A binder for this site on a Bacillales sulfurtransferase TusA family protein had to solve a problem of mixed chemistry. Exposed proline, leucine, methionine and tryptophan offered nonpolar surface, but they lay among lysines and acidic residues, whose charges are costly to bury without partners.

Target sequence: MSEPTVTESVDARGSYCPGPLMELVKTIKSAQVGDVIEILSNDEGSAKDIPVWVKKMKHELVYRKKVNDYWKIAIRKKH

Starting antibody Fv: VH: EVQLLESGGGLVQPGGSLRLSCAASGFTVSNQLAAWVRQAPGKGLEWVSLLLPYTGKTYYADSVKGRFTISRDNSKNTLFLQMNRLRVEDTAVYFCVRAQSEKTWRLDLWGRGTLVTVSS VL: DIQMTQSPSTLSASVGDRVTMTCRASQTVLYFVAWYQQKPGKAPKLLIYQASNLLSGIPSRFSGSGSGTEFTLTISSLQPDDVATYYCQQSILNLTFGLGTKVEIK

Predicted structure:
């Protein structure tokens, strides 16, 4: 089926936790409901923490996949 | 010996400007978290400005947004805070804060602070 | 914005007492809370990062716990050198500090 259109992609590679999560939290705060935010991270801790934060905040995890040596994580803002 | 040393504080009139400097010694870093935190006399700690590692994005407390600018000169291993249109409520000791290692996001390196007094 | 509420504002205890202070976040910060000690005229000193990790060189009588919205700093046996103001701080959105807990010896 169709893949969602990414509204904004944030490159947080090179940062360590909580840097990538902080970038995501700030980006979602200024986004519109329904927007899909992708974050790029090569920090394993951030790859674990982002899905946890997304679930606790009741947003939607669209995908979380490892590409070579980094993660692509996409979130849909639900509220 | 690893140290941060702030300078550039002093007495300034409302509406004036100051530029604070924060020099690192005993180590060289290029892509670490950097921040300014202030403390008004007898009050608690208040973050002022934040410079994120790698992305270089800057953030400011609402109370200083539009008036203060954080920057870094990596060739001089120095962090700056440009403070414009100063107000009496900006009176505080200003601390420079940096992570000691670029591979950790721990705010474990603090300067001794520099006093800024805004008074007519 | 995330607000950090510390309690109590002042805590008096005797040498040797177990001392606990709390910090509450207005929304989840996961485990991204740090605790600082500040003595008069000095810069703050990092004690604990990521809620429960004791920084190297800090006495083992200090410990931290919590996740989500509620966090505690504990001093297992209060010493005179521990008289200070303690601040919690979140780092998930910005670097918001609590207002501090001042610890005194009776």

Every structure and every effect on binding came from a structure prediction model's assessment of the interface, and none was measured. The prefixes H: and L: mark the antibody's heavy and light chains, each numbered sequentially; unprefixed residues belong to the target.

## Step 1

H:K103W + L:L30W was predicted to weaken binding greatly. In CDR-H3, H:K103 had grazed Y16, while L:L30 in CDR-L1 had rested against W53 and K56. The variant could not be placed reliably, so neither tryptophan could be singled out.

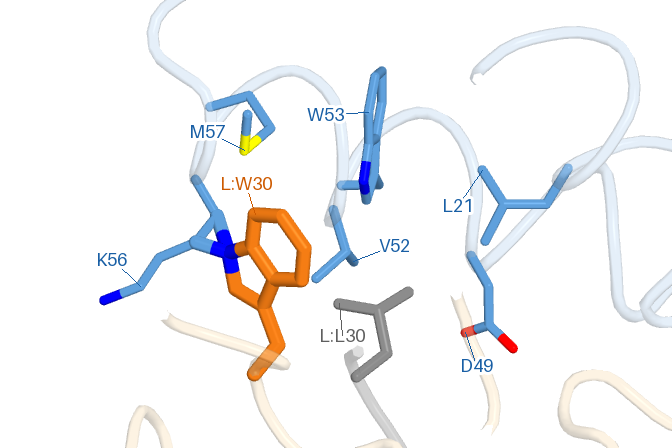
L:L30W near W53 and K56, with the old side chain gray, the new one orange and target residues blue. Throughout, dashed lines are the polar contacts of just the one model drawn; the text follows the consensus of the predictions, so the two can differ.

## Step 2

L:S91T gave a far poorer predicted binder. This CDR-L3 serine had only brushed P18 and M22. Threonine added just a methyl group, yet the pose became uncertain, a result those faint contacts did not explain.

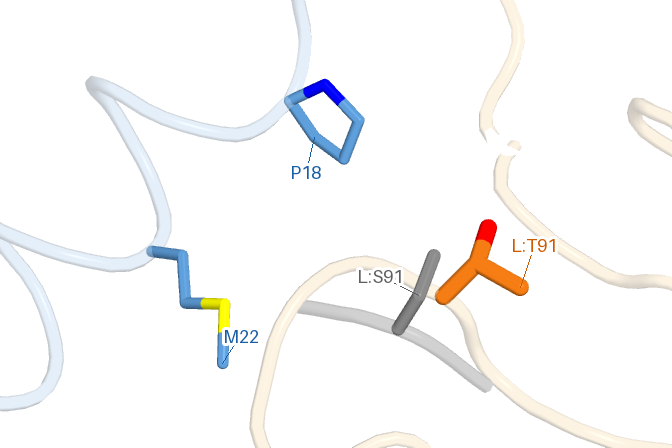
L:S91T beside P18 and M22.

## Step 3

With L:T28L + L:L30Y, the antibody was predicted to bind much worse. L:T28 had lain against M57, close to the leucine covering W53 and K56. Enlarging both may have crowded CDR-L1 against this helix, but no dependable pose emerged to check.

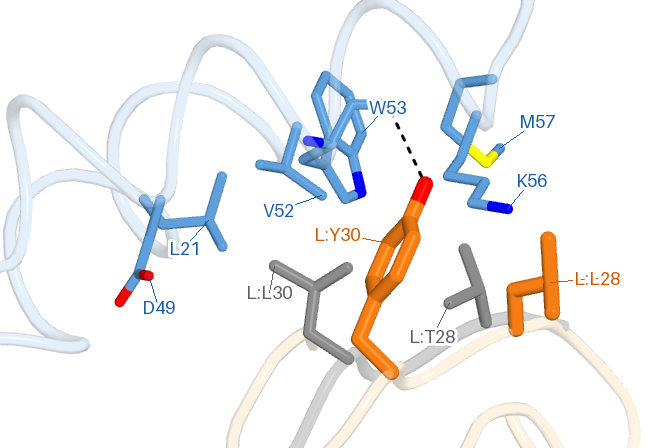
L:T28L and L:L30Y near W53, K56 and M57.

## Step 4

H:W105Y + L:N94G was predicted to strengthen binding and became the running best. The smaller CDR-H3 ring kept P18, G19 and M22 while trading C17 for Y16. In CDR-L3, glycine gave up asparagine's faint contacts with M22 and K26. Either a better ring fit or a freer backbone could have helped.

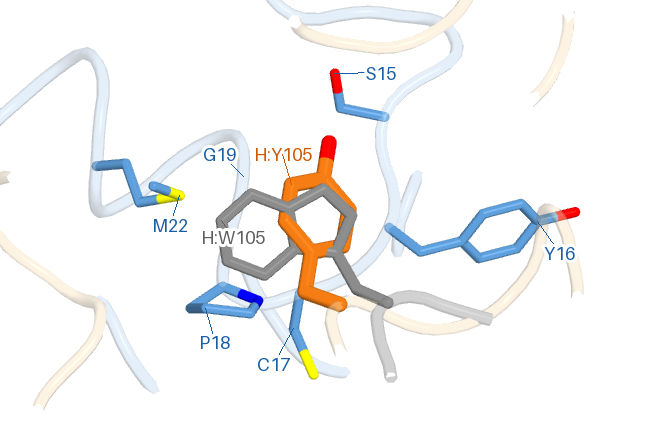
H:W105Y among Y16, C17, P18, G19 and M22.

## Step 5

H:L52E + H:K57R produced a better predicted binder, and both CDR-H2 swaps were carried forward. Leucine had lain against the charged E23, whereas glutamate hydrogen-bonded to S15. Arginine preserved lysine's salt bridge with E23 and added a hydrogen bond to the D11 backbone. Nearby, H:T55 settled against G14 and S15. Together, the swaps seemed to match this polar edge better.

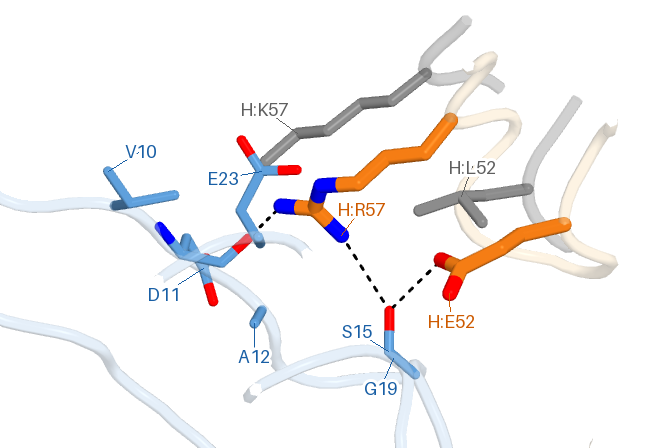
H:L52E and H:K57R near D11, S15 and E23.

## Step 6

H:K103W + L:S91I was predicted to diminish binding. Tryptophan, like lysine, only skimmed Y16 and C17. Isoleucine met P18 more firmly than serine had, but H:L50 lost M22. The extra bulk apparently bought little useful packing.

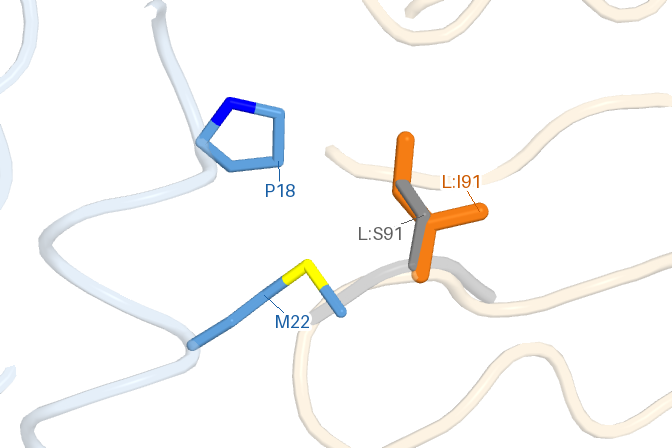
L:S91I beside P18 and M22.

## Step 7

H:Y105Q + L:G94P was predicted to bind far worse, and its placement was unreliable. Glutamine removed the ring covering Y16, P18, G19 and M22, while proline constrained the backbone next to M22. Either could have been responsible.

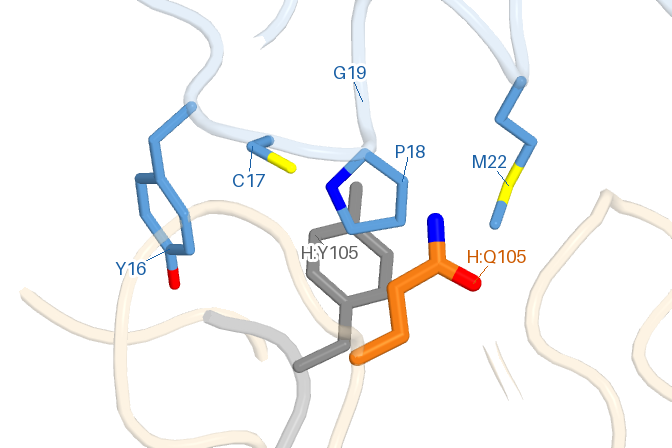
H:Y105Q laid onto the earlier design's pose, near Y16, P18, G19 and M22.

## Step 8

For H:R57Y + L:L30R, the prediction was much weaker binding, with no trustworthy pose. Tyrosine could not reproduce arginine's salt bridge with E23. The other swap put a positive charge where leucine had touched D49, W53 and the likewise positive K56.

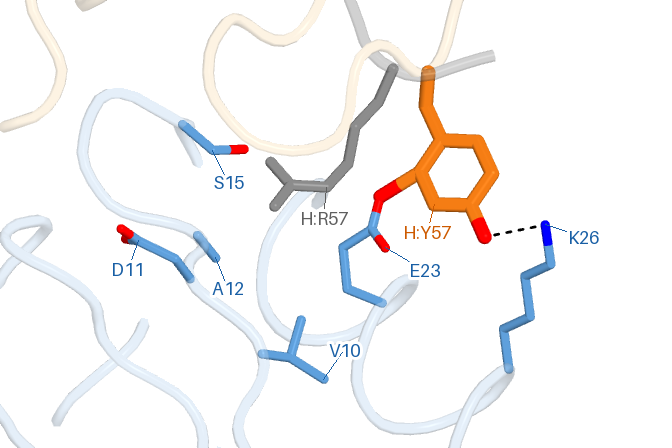
H:R57Y near D11, S15 and E23.

## Step 9

L:L93D was predicted to boost binding and became the running best. The CDR-L3 leucine had contacted V25 and K26; aspartate kept V25 and formed a salt bridge with K29. Since this swap came alone, it suggested that an acid suited this lysine-rich helix better than a purely nonpolar side chain.

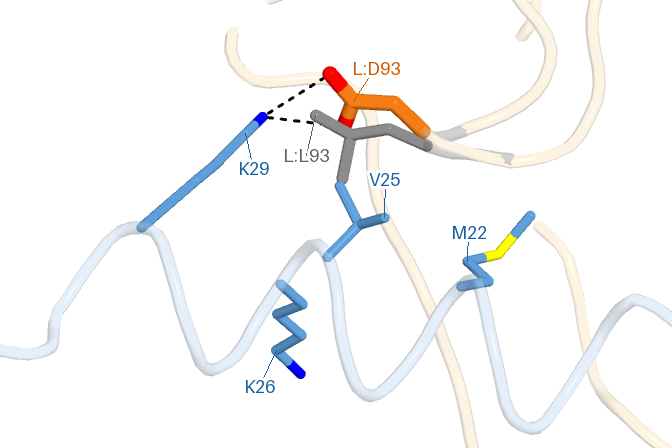
L:L93D near V25, K26 and K29.

## Step 10

H:R57I + L:G94E made a far poorer predicted binder that could not be positioned with confidence. Isoleucine lacked the group arginine had used to engage E23 and the D11 backbone. Glutamate also introduced bulk and charge where glycine had just grazed M22.

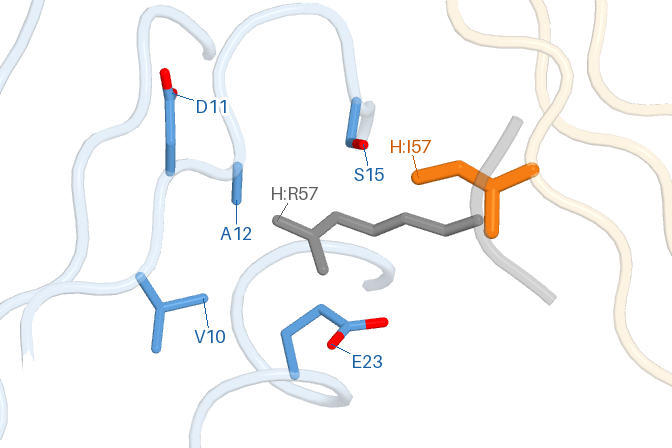
H:R57I near D11, S15 and E23.

## Step 11

H:Y105F left predicted binding about the same, so the running best kept tyrosine. Phenylalanine retained P18 and M22, lost G19, and touched Y16 and C17. The hydroxyl therefore seemed dispensable, with the ring providing the useful surface.

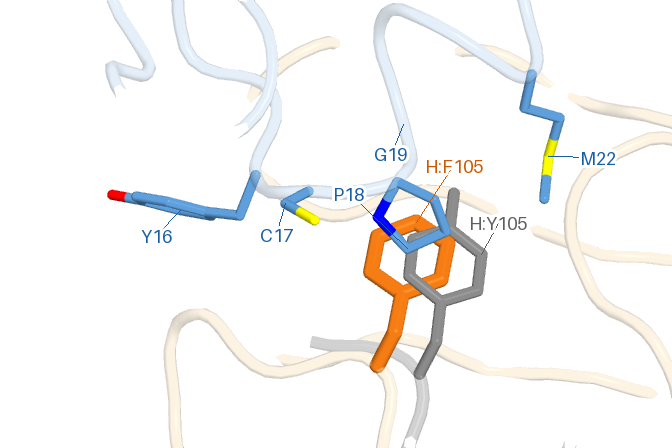
H:Y105F among Y16, C17, P18, G19 and M22.

## Step 12

H:T55D + L:I92F was predicted to diminish binding sharply. Threonine had fitted against G14 and S15, and the CDR-L3 isoleucine against L21. A new charge close to H:E52 or an oversized ring might have interfered, but the pose was too uncertain to tell.

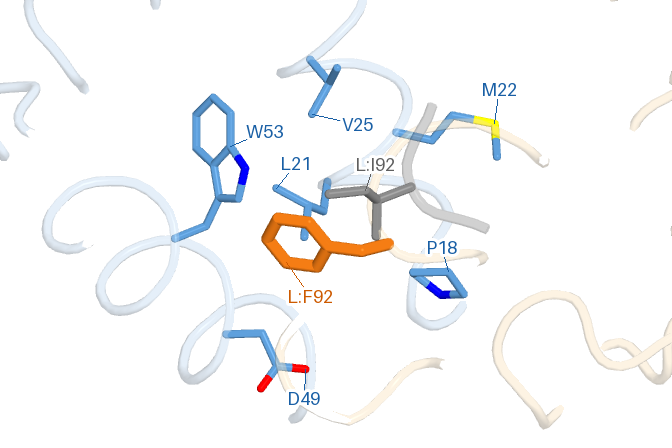
L:I92F laid onto the earlier design's pose, near L21, V25 and W53.

## Step 13

The pair H:Y54W + L:Y31S was predicted to bind worse. In CDR-H2, tyrosine had merely brushed G14, whereas tryptophan hydrogen-bonded to its backbone and reached Y16. In CDR-L1, however, serine lost tyrosine's hydrogen bond and packing with D49. That loss, with weakened CDR-H3 contacts, may have outweighed the gains.

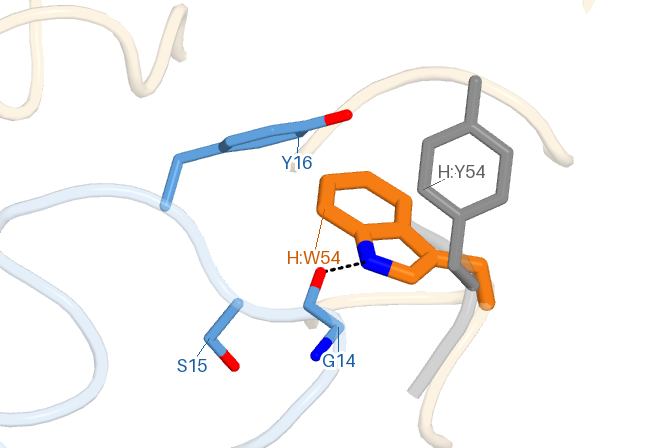
H:Y54W beside G14, S15 and Y16.

## Step 14

H:Y105M + L:I92F was predicted to weaken binding severely, leaving no credible pose. Flexible methionine replaced the flat ring over P18, G19 and M22, and phenylalanine again replaced the isoleucine against L21. Both swaps stayed nonpolar, suggesting that hydrophobicity without the matching shape was insufficient.

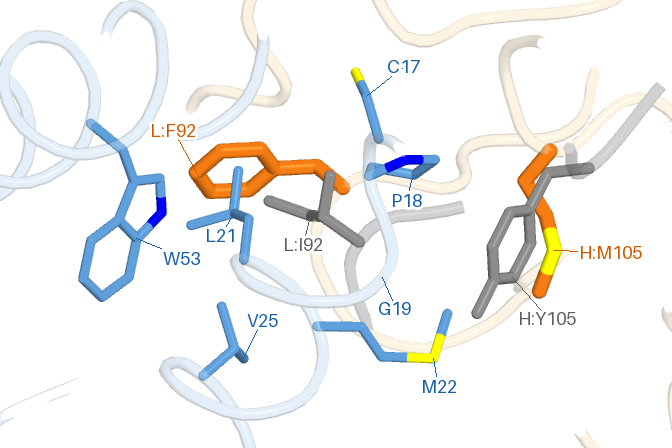
H:Y105M and L:I92F laid onto the earlier design's pose, near P18, G19, L21 and M22.

## Step 15

H:S101G + L:G94D yielded a poorer predicted binder. Glycine lost the CDR-H3 serine's light touch on Y16, and H:T104 lost Y16 too. Aspartate, replacing the glycine beside M22, only grazed K29 and formed no salt bridge. Simply adding an acid near a lysine was apparently not enough.

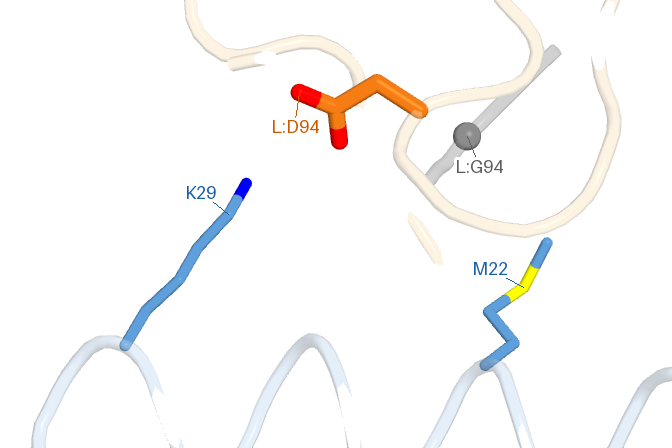
L:G94D near M22 and K29.

## Step 16

L:Y31N + L:G94A was predicted to weaken binding. Asparagine made no lasting contact where tyrosine had hydrogen-bonded to D49, while alanine skimmed M22 much as glycine had. As with serine, a short polar side chain seemed unable to supply tyrosine's reach.

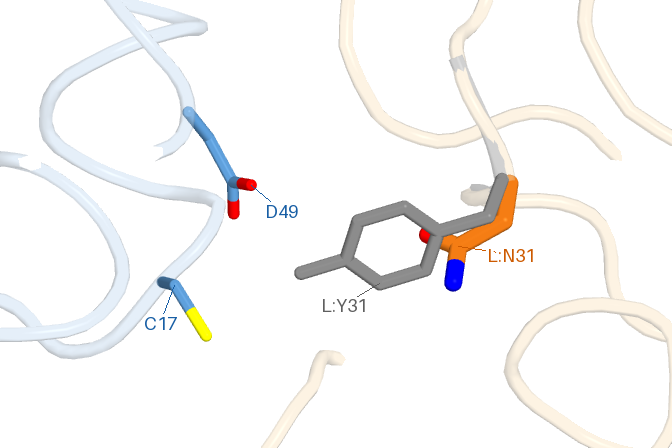
L:Y31N near C17 and D49.

## Step 17

L:I92T + L:L95A was predicted to bind much worse, and its pose was undetermined. Isoleucine had contacted L21, and leucine had lightly touched M22. Both swaps stripped nonpolar surface from CDR-L3, plausibly leaving this hydrophobic patch poorly covered.

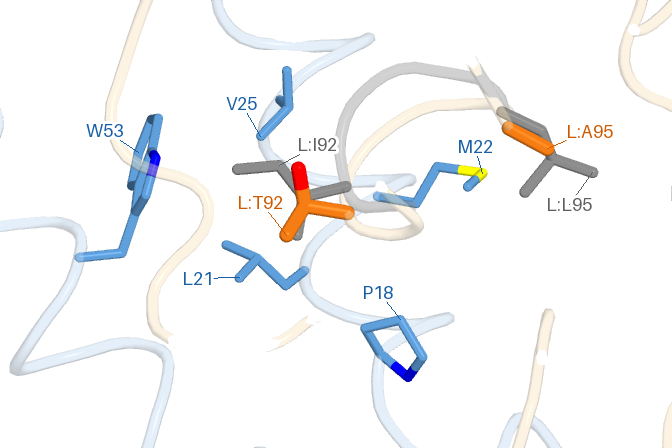
L:I92T and L:L95A laid onto the earlier design's pose, near L21 and M22.

## The design and the site

The overall best came from step 9 and carried H:L52E + H:K57R + H:W105Y + L:L93D + L:N94G. It was predicted to bind far better than the starting antibody, with a confidently modelled interface.

Final sequence: VH: EVQLLESGGGLVQPGGSLRLSCAASGFTVSNQLAAWVRQAPGKGLEWVSLLEPYTGRTYYADSVKGRFTISRDNSKNTLFLQMNRLRVEDTAVYFCVRAQSEKTYRLDLWGRGTLVTVSS VL: DIQMTQSPSTLSASVGDRVTMTCRASQTVLYFVAWYQQKPGKAPKLLIYQASNLLSGIPSRFSGSGSGTEFTLTISSLQPDDVATYYCQQSIDGLTFGLGTKVEIK

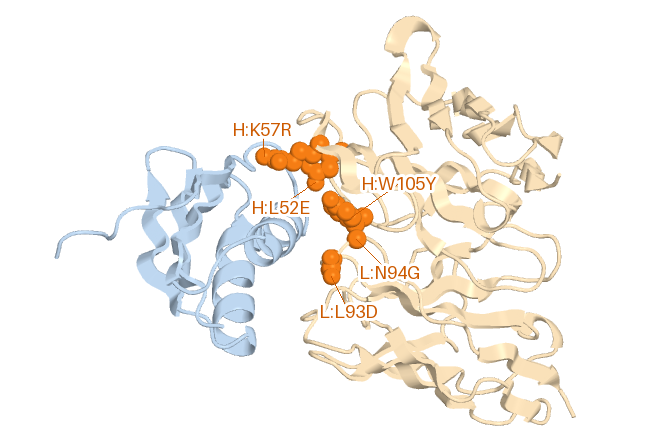
The whole final complex, with the target pale blue, the binder pale orange and side chains that differ from the start as orange spheres.

At the nonpolar centre, the predictions favored tyrosine or phenylalanine at H:105 over P18 and M22, and isoleucine at L:92 against L21. They also favored keeping leucine at L:30 against W53. H:L50 on M22 and L:F32 on P18 and L21 completed this cover, although neither was varied.

Around the rim, they favored polar groups that reached a specific partner: H:R57 for E23 and the D11 backbone, H:E52 for S15, L:Y31 for D49, and L:D93 for K29. Of the adopted swaps, only L:L93D was tested alone.

The predictions argued against replacing serine at L:91 with a branched residue. More tentatively, because these swaps came in pairs, they disfavored bulkier residues at L:30, reshaping L:92, shortening L:31, replacing glycine at L:94, and removing either the charge at H:57 or the ring at H:105.